This binder is aimed at protein NinG from an uncultured Caudovirales phage; the sequence here may be only one domain of it.

Target sequence: MTLKPLPKVLEQTQKVFNAYVRKRDEGETCISCGSNSANQAGHYFPVKGFSSLRYNEQNVNLQCASCNMYKYGNQAMYRIGLVRKIGEDAVKNLERQAVNDRVKKWTRPELYEIINRYKNGETK

The site combines a helix carrying Glu11, Lys15, Asn18 and Arg22, a strand stretch at Gln40, Ala41 and His43, a loop at Pro46 to Lys48, and a second helix ending in Asn68, Met69 and Tyr70, followed by Lys71 and Tyr72. It therefore offers positive charge, exposed backbone and a greasy, aromatic patch.

The incumbent at the outset is a 67-residue minibinder of four helices.

Starting binder sequence: SPEEAFNALMEQGGPKAFVKAVKALSKELSEDEIVSYVKDYGRSRGYDDDDIKRLVKAVKQILKELQ

Co-folded model of the target and the binder:
């Protein structure tokens, strides 16, 4: 009765994490197309099917609405941009994680720890 | 199903596919049902509430233009 429903905690965590990503990447161009109008936190691997990566900092980068929402993430160009940003080896490691550790059942303590980590939007 | 058609058309990408995806939902679903499904779709992509609101707004505009 007193526990917030897990889907709602997941949504809250996603909002906090995505806001952190937008601030981290503020001023950068769209990861996939290079547009200067990038203002969304776009996922390389989507949440459905890749729940282990939904709060992974390498998996989520600044992206314009055209690519993120209307080109289904523009994944081929996303990969090219991601290689430029973090290097081929890091992208390959992320892709191995997506295959080998795809799904995670998140717990409320883990989610609240993520919220605490990112809620102040500190940029490194 | 209209949901399956929506998903397939969104995967094609582009503004024409987006309009067709919304049309597919509108053939069998009420506006409230469409908004509910679009929110669930956005969550599956990893969109947060602010981005979902933008997507819902675009969907509602297309529905208005279909009348």
């Amino acid at each position: 009765m007193t526990l917030k429903p897990l889907p709602k905690v997941l949504e809250q965590t996603q909002k906090v994490f995505n806001a952190y990503v937008r601030k981290r990447d503020e001023g950068e161009t769209c990861i996939s197309c290079g547009s200067n109008s990038a203002n969304q936190a776009g996922h390389y691997f989507p949440v459905k099917g890749f729940s282990s990566l939904r709060y992974n900092e390498q998996n989520v980068n600044l992206q314009c609405a055209s690519c993120n929402m209307y080109k289904y993430g523009n994944q081929a160009m996303y990969r090219i941009g991601l290689v430029r940003k973090i290097g081929e080896d890091a992208v390959k490691n992320l892709e191995r994680q997506a295959v080998n550790d795809r799904v995670k059942k998140w717990t409320r303590p883990e989610l609240y720890e993520i919220i605490n980590r990112y809620k102040n939007g500190e940029t490194k | 199903s209209p949901e399956e058609a929506f998903n397939a058309l969104m995967e094609q990408g582009g503004p024409k596919a987006f309009v067709k995806a919304v049309k597919a939902l509108s053939k069998e679903l009420s506006e409230d049902e469409i908004v509910s499904y679009v929110k669930d779709y956005g969550r599956s992509r990893g969109y947060d509430d602010d981005d979902i609101k933008r997507l819902v707004k675009a969907v509602k505009q297309i529905l208005k233009e279909l009348q």

Every structure here is modelled, and every binding outcome is a prediction drawn from those models, not a measurement.

## Candidate 1

The mutations are M10T, G13M, F18S and D48N. The thing to know about this set is that it is predicted to weaken the interaction with the target, and the incumbent stays. In the incumbent, helix 2's Phe18 stacks against target Tyr70, while loop residue Asp48 contacts Lys15 and Asn18 and pairs with Arg22. Met10 and Gly13 make only light contact. The variant has no reliable modelled pose, so its new contacts are unknown. Losing Asp48's negative charge opposite Arg22 may contribute.

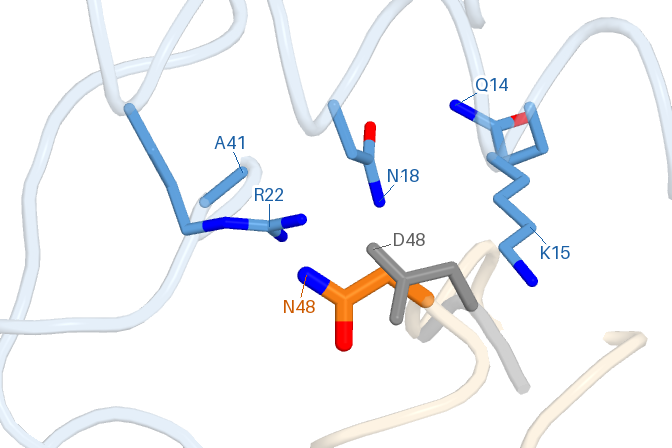
D48N, with the old side chain gray, the new one orange and target residues including Lys15, Asn18 and Arg22 blue, the variant laid onto the earlier design's pose. Each close-up shows one of several predicted models, with close polar atoms joined by dashes; the discussion ignores those that don't recur across predictions.

## Candidate 2

The mutations are E11K, Y47R, D48N and D51E. For this variant, the predicted strength of binding shrinks by a large margin, and the incumbent is kept. Binder Glu11, on helix 1, rests on target Tyr72; Tyr47 bonds to the backbone of Asn68 and covers Met69; Asp51, on helix 4, lies against Gln40 and Met69. The model places none of the replacements dependably. Two new positive charges and a lost negative one plausibly suit this lysine- and arginine-bearing site poorly, but D51E cannot be judged separately.

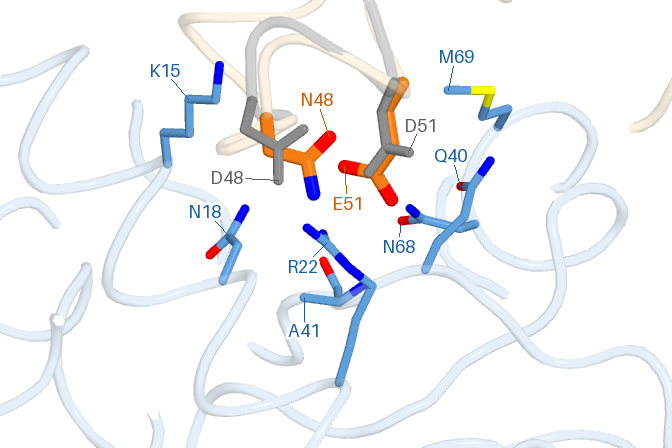
D48N and D51E near target Lys15, Arg22, Gln40 and Met69, the variant laid onto the earlier design's pose.

## Candidate 3

The mutations are R45Q and D51Q. Binding with this pair is predicted to worsen greatly, so the incumbent is unchanged. Arg45, at the end of helix 3, hydrogen-bonds to the backbone of target Tyr72 and packs against its ring. Asp51 contacts Gln40 and Met69. Both mutations replace a charge with a neutral amide, but without a trustworthy pose the contacts cannot say which one hurts.

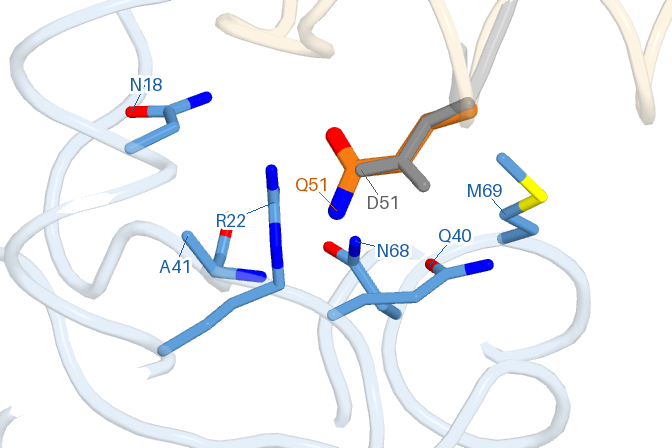
D51Q near target Asn18, Arg22, Gln40 and Met69, the variant laid onto the earlier design's pose.

## Candidate 4

The mutations are E11F, G13A, D48T and A58L. The binder bearing them is predicted to stick to the target far worse than the incumbent, which remains in place. Ala58, on helix 4, only grazes target Tyr70, and Gly13 is similarly peripheral. The more substantial starting contacts belong to Glu11 and Asp48. Threonine cannot supply Asp48's charge to Arg22, a possible part of the loss, though no dependable pose exists to confirm it.

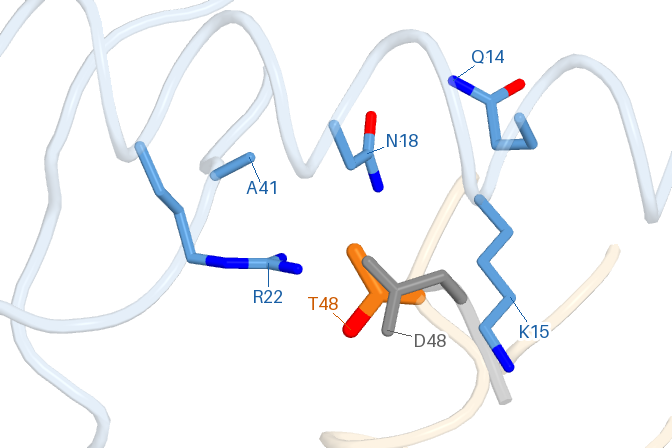
D48T near target Lys15, Asn18 and Arg22, the variant laid onto the earlier design's pose.

## Candidate 5

The mutation is D49S, alone. As a result of D49S, predicted affinity increases, and this variant becomes the incumbent. Asp49 opens helix 4 close to target Glu11, where two negative charges face each other. Ser49 touches Lys15 lightly instead. Since nothing else changes, the gain belongs to this mutation, and relief of that repulsion is the likely reason.

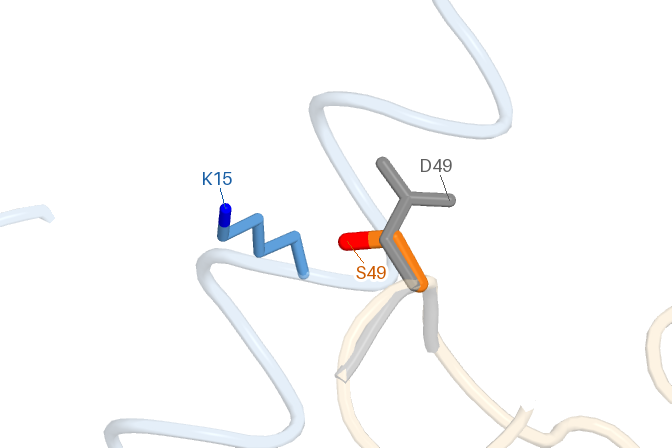
D49S beside target Lys15.

## Candidate 6

The mutations are P15E, R45Q, D51E and A58K. Versus the incumbent, this variant is probably much the stronger binder, and all four are carried forward. Pro15, on helix 2, had no steady target contact; Glu15 packs on Tyr70. Gln45 gives up Arg45's contacts with Tyr72 for a hydrogen bond to Lys71. Lys58 now lies along Met69. Glu51 trades Asp51's contact with Met69 for a salt bridge with Arg22 and hydrogen bonds to Asn18 and the backbone of Ala41, while still covering Gln40. Tyr47 gains a bond to Met69's backbone but loses packing there, and Asp48 loses its hydrogen bond to Asn18. Glu51's extra length may help it reach these partners, but the four mutations share the credit.

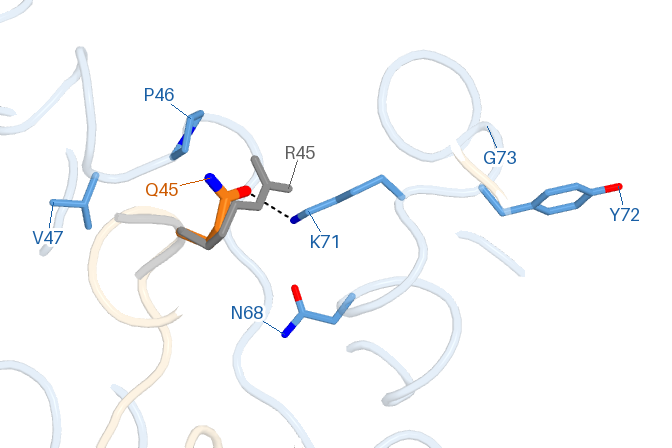
R45Q near target Pro46, Lys71 and Tyr72.

## Candidate 7

The mutations are R54V and Q61E. The thing to know about this pair is that it is predicted to strengthen the interaction with the target, and it joins the incumbent. On helix 4, Arg54 packs on Ala65 and Met69; Val54 touches those two and Gln40 only lightly. Residue 61 has no steady target contact before or after. A nonpolar side chain may suit Ala65 and Met69 better than a charged one, but the lighter contact does not fully explain the gain.

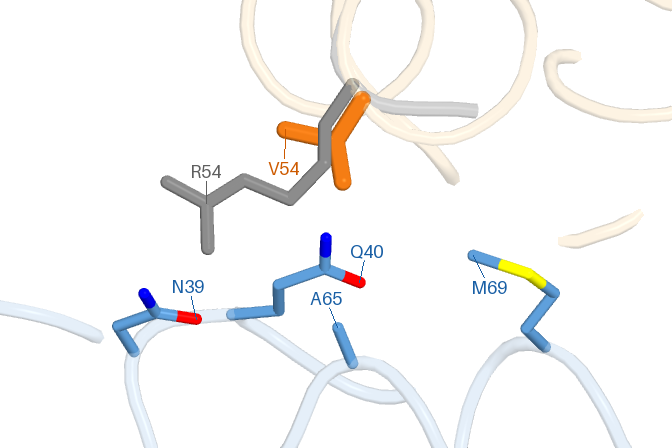
R54V near target Gln40, Ala65 and Met69.

## Candidate 8

The mutation is K58R. For the K58R variant, the predicted strength of binding persists, about level with the incumbent, which keeps Lys58. Both side chains pack on target Met69 from helix 4, and arginine adds a hydrogen bond to Tyr70. The two are long and positively charged, which may be why they are interchangeable here; the added bond brings no visible benefit.

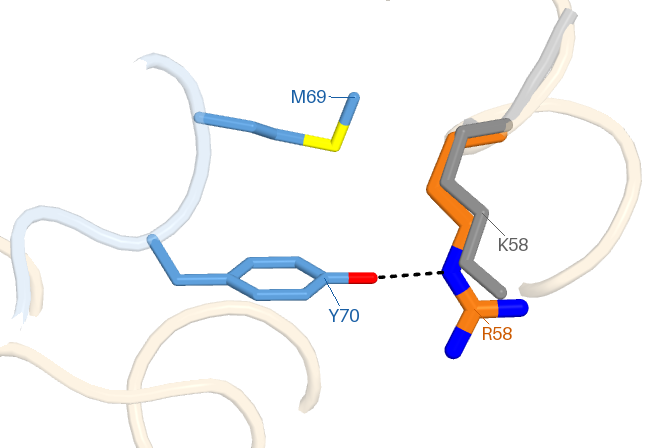
K58R near target Met69 and Tyr70.

## Candidate 9

The mutations are G13W, S44D, Q45I and E51V. Binding with this set is predicted to worsen severely, and the incumbent stands. Ser44, on helix 3, packs on Lys48 and forms backbone-to-backbone hydrogen bonds with Val47 and Lys48. Gln45 bonds to Lys71, and Glu51 holds Arg22, Asn18 and Ala41's backbone. No variant pose is dependable. Valine cannot make Glu51's charged or hydrogen-bonding contacts, a likely contributor within a set that also disturbs three other positions.

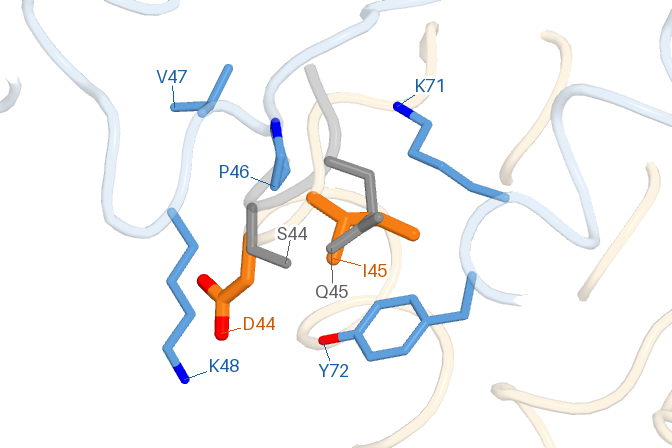
Q45I and S44D near target Val47, Lys48, Lys71 and Tyr72.

## Candidate 10

The mutations are Q45F, Y47Q, E51D and L55V. The binder bearing them is predicted to stick to the target less well than the incumbent, so none is kept. Phe45 swaps the bond to Lys71 for packing on Pro46 and Lys71. Gln47 keeps the bond to Asn68's backbone, adds one to its side chain, and loses Met69's backbone. Asp51 retains Arg22, Gln40 and Ala41 but drops Asn18; Val55 still packs on Met69. Elsewhere, Asp48 gains a bond to Asn18, Asp50 gains a salt bridge with Arg22, and Arg43 stops packing on target Glu11. With gains and losses this mixed, the contacts do not settle the cause.

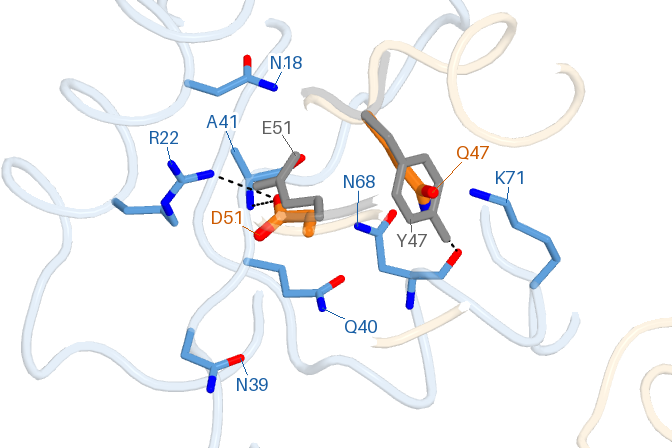
E51D and Y47Q near target Asn18, Arg22, Gln40 and Asn68.

## Candidate 11

The mutations are Q45M and L55K. As a result of this pair, predicted affinity decreases sharply, and the incumbent holds its place. Met45 packs on Pro46 and Tyr72 but loses the bond to Lys71. Lys55 still packs on Met69 and adds hydrogen bonds to Asn68's side chain and backbone. Tyr41 gains packing on Tyr72, and Tyr47 exchanges Met69's backbone for a bond to Asn68's side chain. Arg43 no longer packs on target Glu11, nor Asp48 on Asn18. Placing a charge where leucine met Met69 may cost more than the new bonds return.

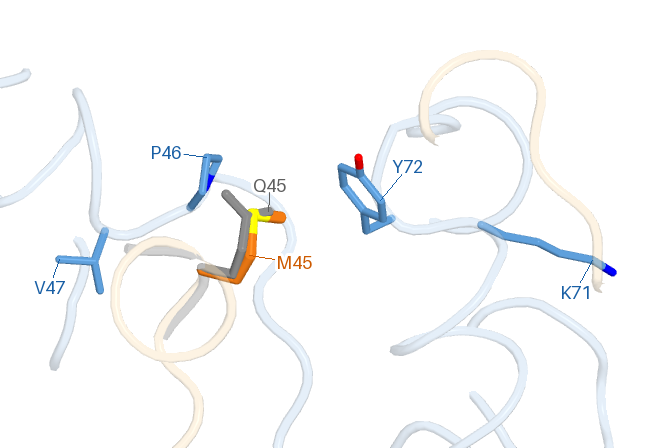
Q45M near target Pro46, Lys71 and Tyr72.

## Candidate 12

The mutations are Q45N and G46A. Versus the incumbent, this variant is probably much the weaker binder, and it is set aside. Asn45 only skims Val47, losing Lys71. Gly46's backbone bonds to Asn18 and His43; Ala46 keeps the first and packs on His43 instead of bonding to it. Neighboring Ser44 loses its backbone bonds to Val47 and Lys48 and its packing on Lys48. Alanine's added bulk may disturb this tight stretch, though Q45N could share the blame.

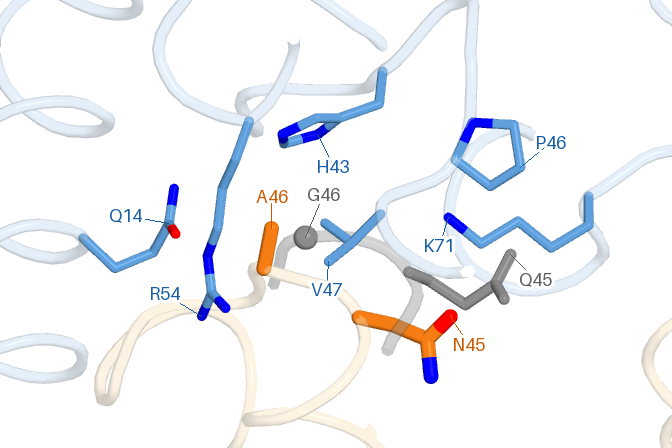
G46A and Q45N near target His43, Val47 and Lys71.

## Candidate 13

The mutations are E15L and E51K. The thing to know about this pair is that it is predicted to weaken the interaction with the target considerably; the incumbent is retained. Glu15 packs on Tyr70, while Glu51 pairs with Arg22 and bonds to Asn18 and Ala41's backbone. No replacement contacts can be read with confidence. Lysine at 51 would bring positive charge toward Arg22, a plausible source of repulsion.

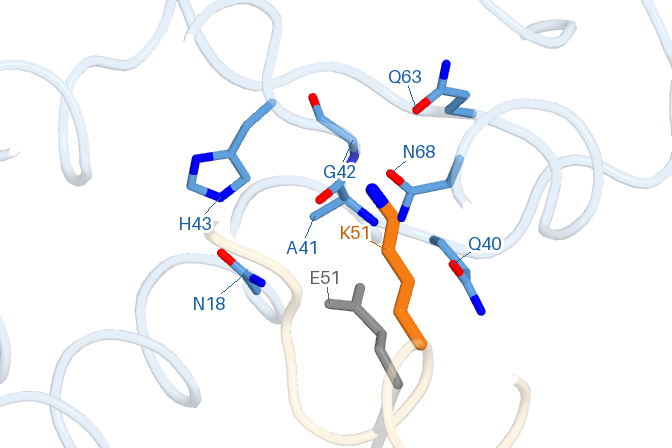
E51K near target Asn18, Gln40 and Ala41, the variant laid onto the earlier design's pose.

## Candidate 14

The mutations are E15W and D48E. For this variant, the predicted strength of binding shrinks dramatically, and the incumbent remains. Glu15's packing on Tyr70 and Asp48's contacts with Lys15, Asn18 and Arg22 are the ones at stake. Glu48 preserves the charge but is longer, so size may matter in this loop. The pose is too uncertain to separate that from the effect of tryptophan.

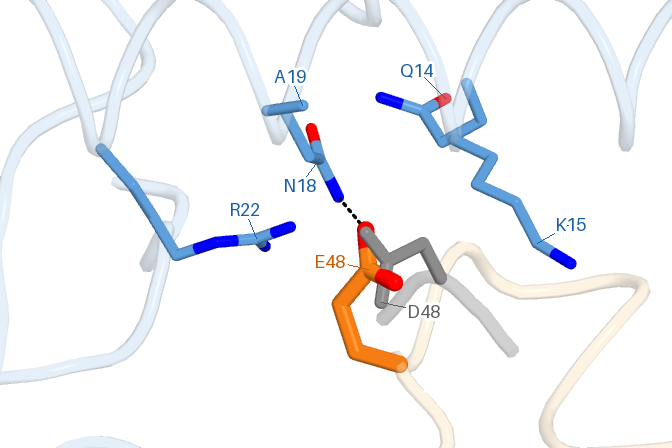
D48E near target Lys15, Asn18 and Arg22.

## Candidate 15

The mutations are F18N, D48E, D50I and V54I. Binding with this set is predicted to worsen drastically, leaving the incumbent as it was. Phe18 packs on Tyr70, Asp50 forms a salt bridge with Lys15, and Val54 makes only light contact. Isoleucine cannot replace Asp50's charge, and that may be one cost among several. The variant's own contacts remain unresolved.

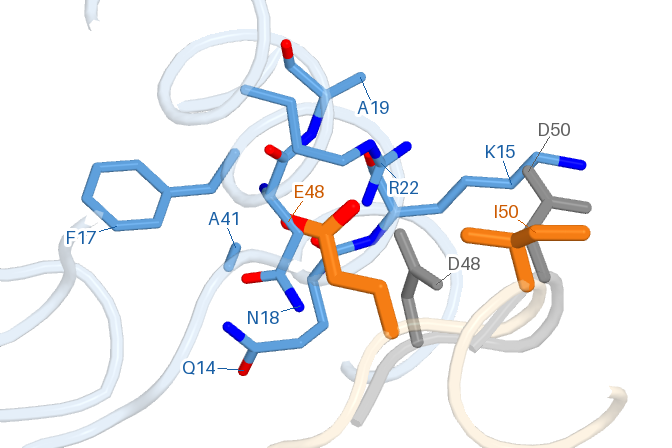
D48E and D50I near target Lys15, Asn18 and Arg22, the variant laid onto the earlier design's pose.

## Candidate 16

The mutations are E15N and D48E. The binder bearing them is predicted to stick to the target far worse than the incumbent, and neither is adopted. Asn15 is shorter than Glu15 and uncharged, which may weaken the approach to Tyr70; Glu48 again lengthens the loop's acid. Without a settled pose, their shares cannot be divided.

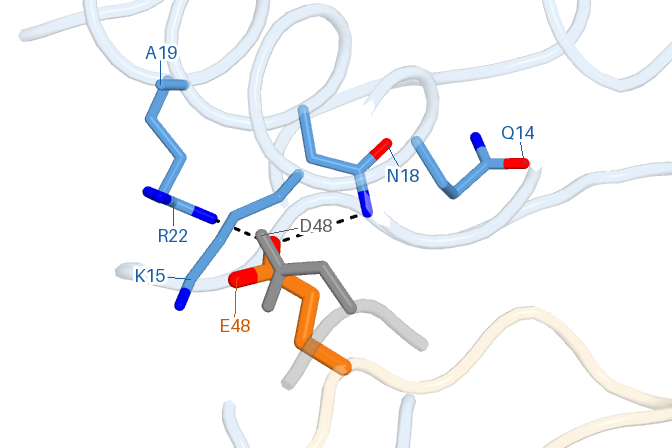
D48E near target Lys15, Asn18 and Arg22.

## The design that stands

The overall best is the candidate 7 design, carrying D49S, P15E, R45Q, D51E, A58K, R54V and Q61E. It is predicted to bind far better than the starting binder.

Final binder sequence: SPEEAFNALMEQGGEKAFVKAVKALSKELSEDEIVSYVKDYGRSQGYDSDEIKVLVKKVKEILKELQ

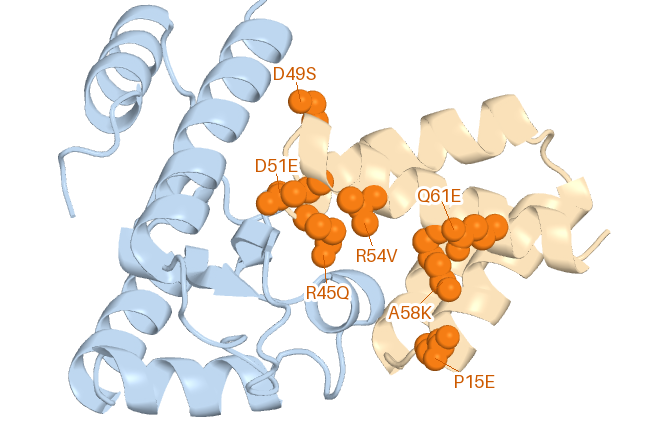
The whole final complex, with the target pale blue, the binder pale orange and the side chains that differ from the start shown as orange spheres.

## What this target wants from a binder

The predictions favor acids facing the target's Lys15 and Arg22: Asp at 48 and 50, Glu at 51. Every replacement of Asp48, even by Glu, appears in a losing set, though never alone. At 51, Glu is in the best design, but an earlier set containing D51E fails, so its value depends on context or companions. At 49, a small neutral serine is favored over an acid near target Glu11; this is the clearest single lesson.

Around Met69 and Tyr70, the predictions favor Phe18, Leu55 and a long positive side chain at 58, where Lys and Arg are equivalent. Glu15 and Val54 belong to winning sets, but their separate effects are unknown. Gln45, bonded to Lys71, is the best-supported choice there, though it too was never isolated.

Keep Ser44 and Gly46, whose backbones bond to the target's strand and loop, and Tyr47, which reaches the backbone of Asn68 and Met69. Avoid positive charge near Arg22, and avoid stripping out several of these contacts at once.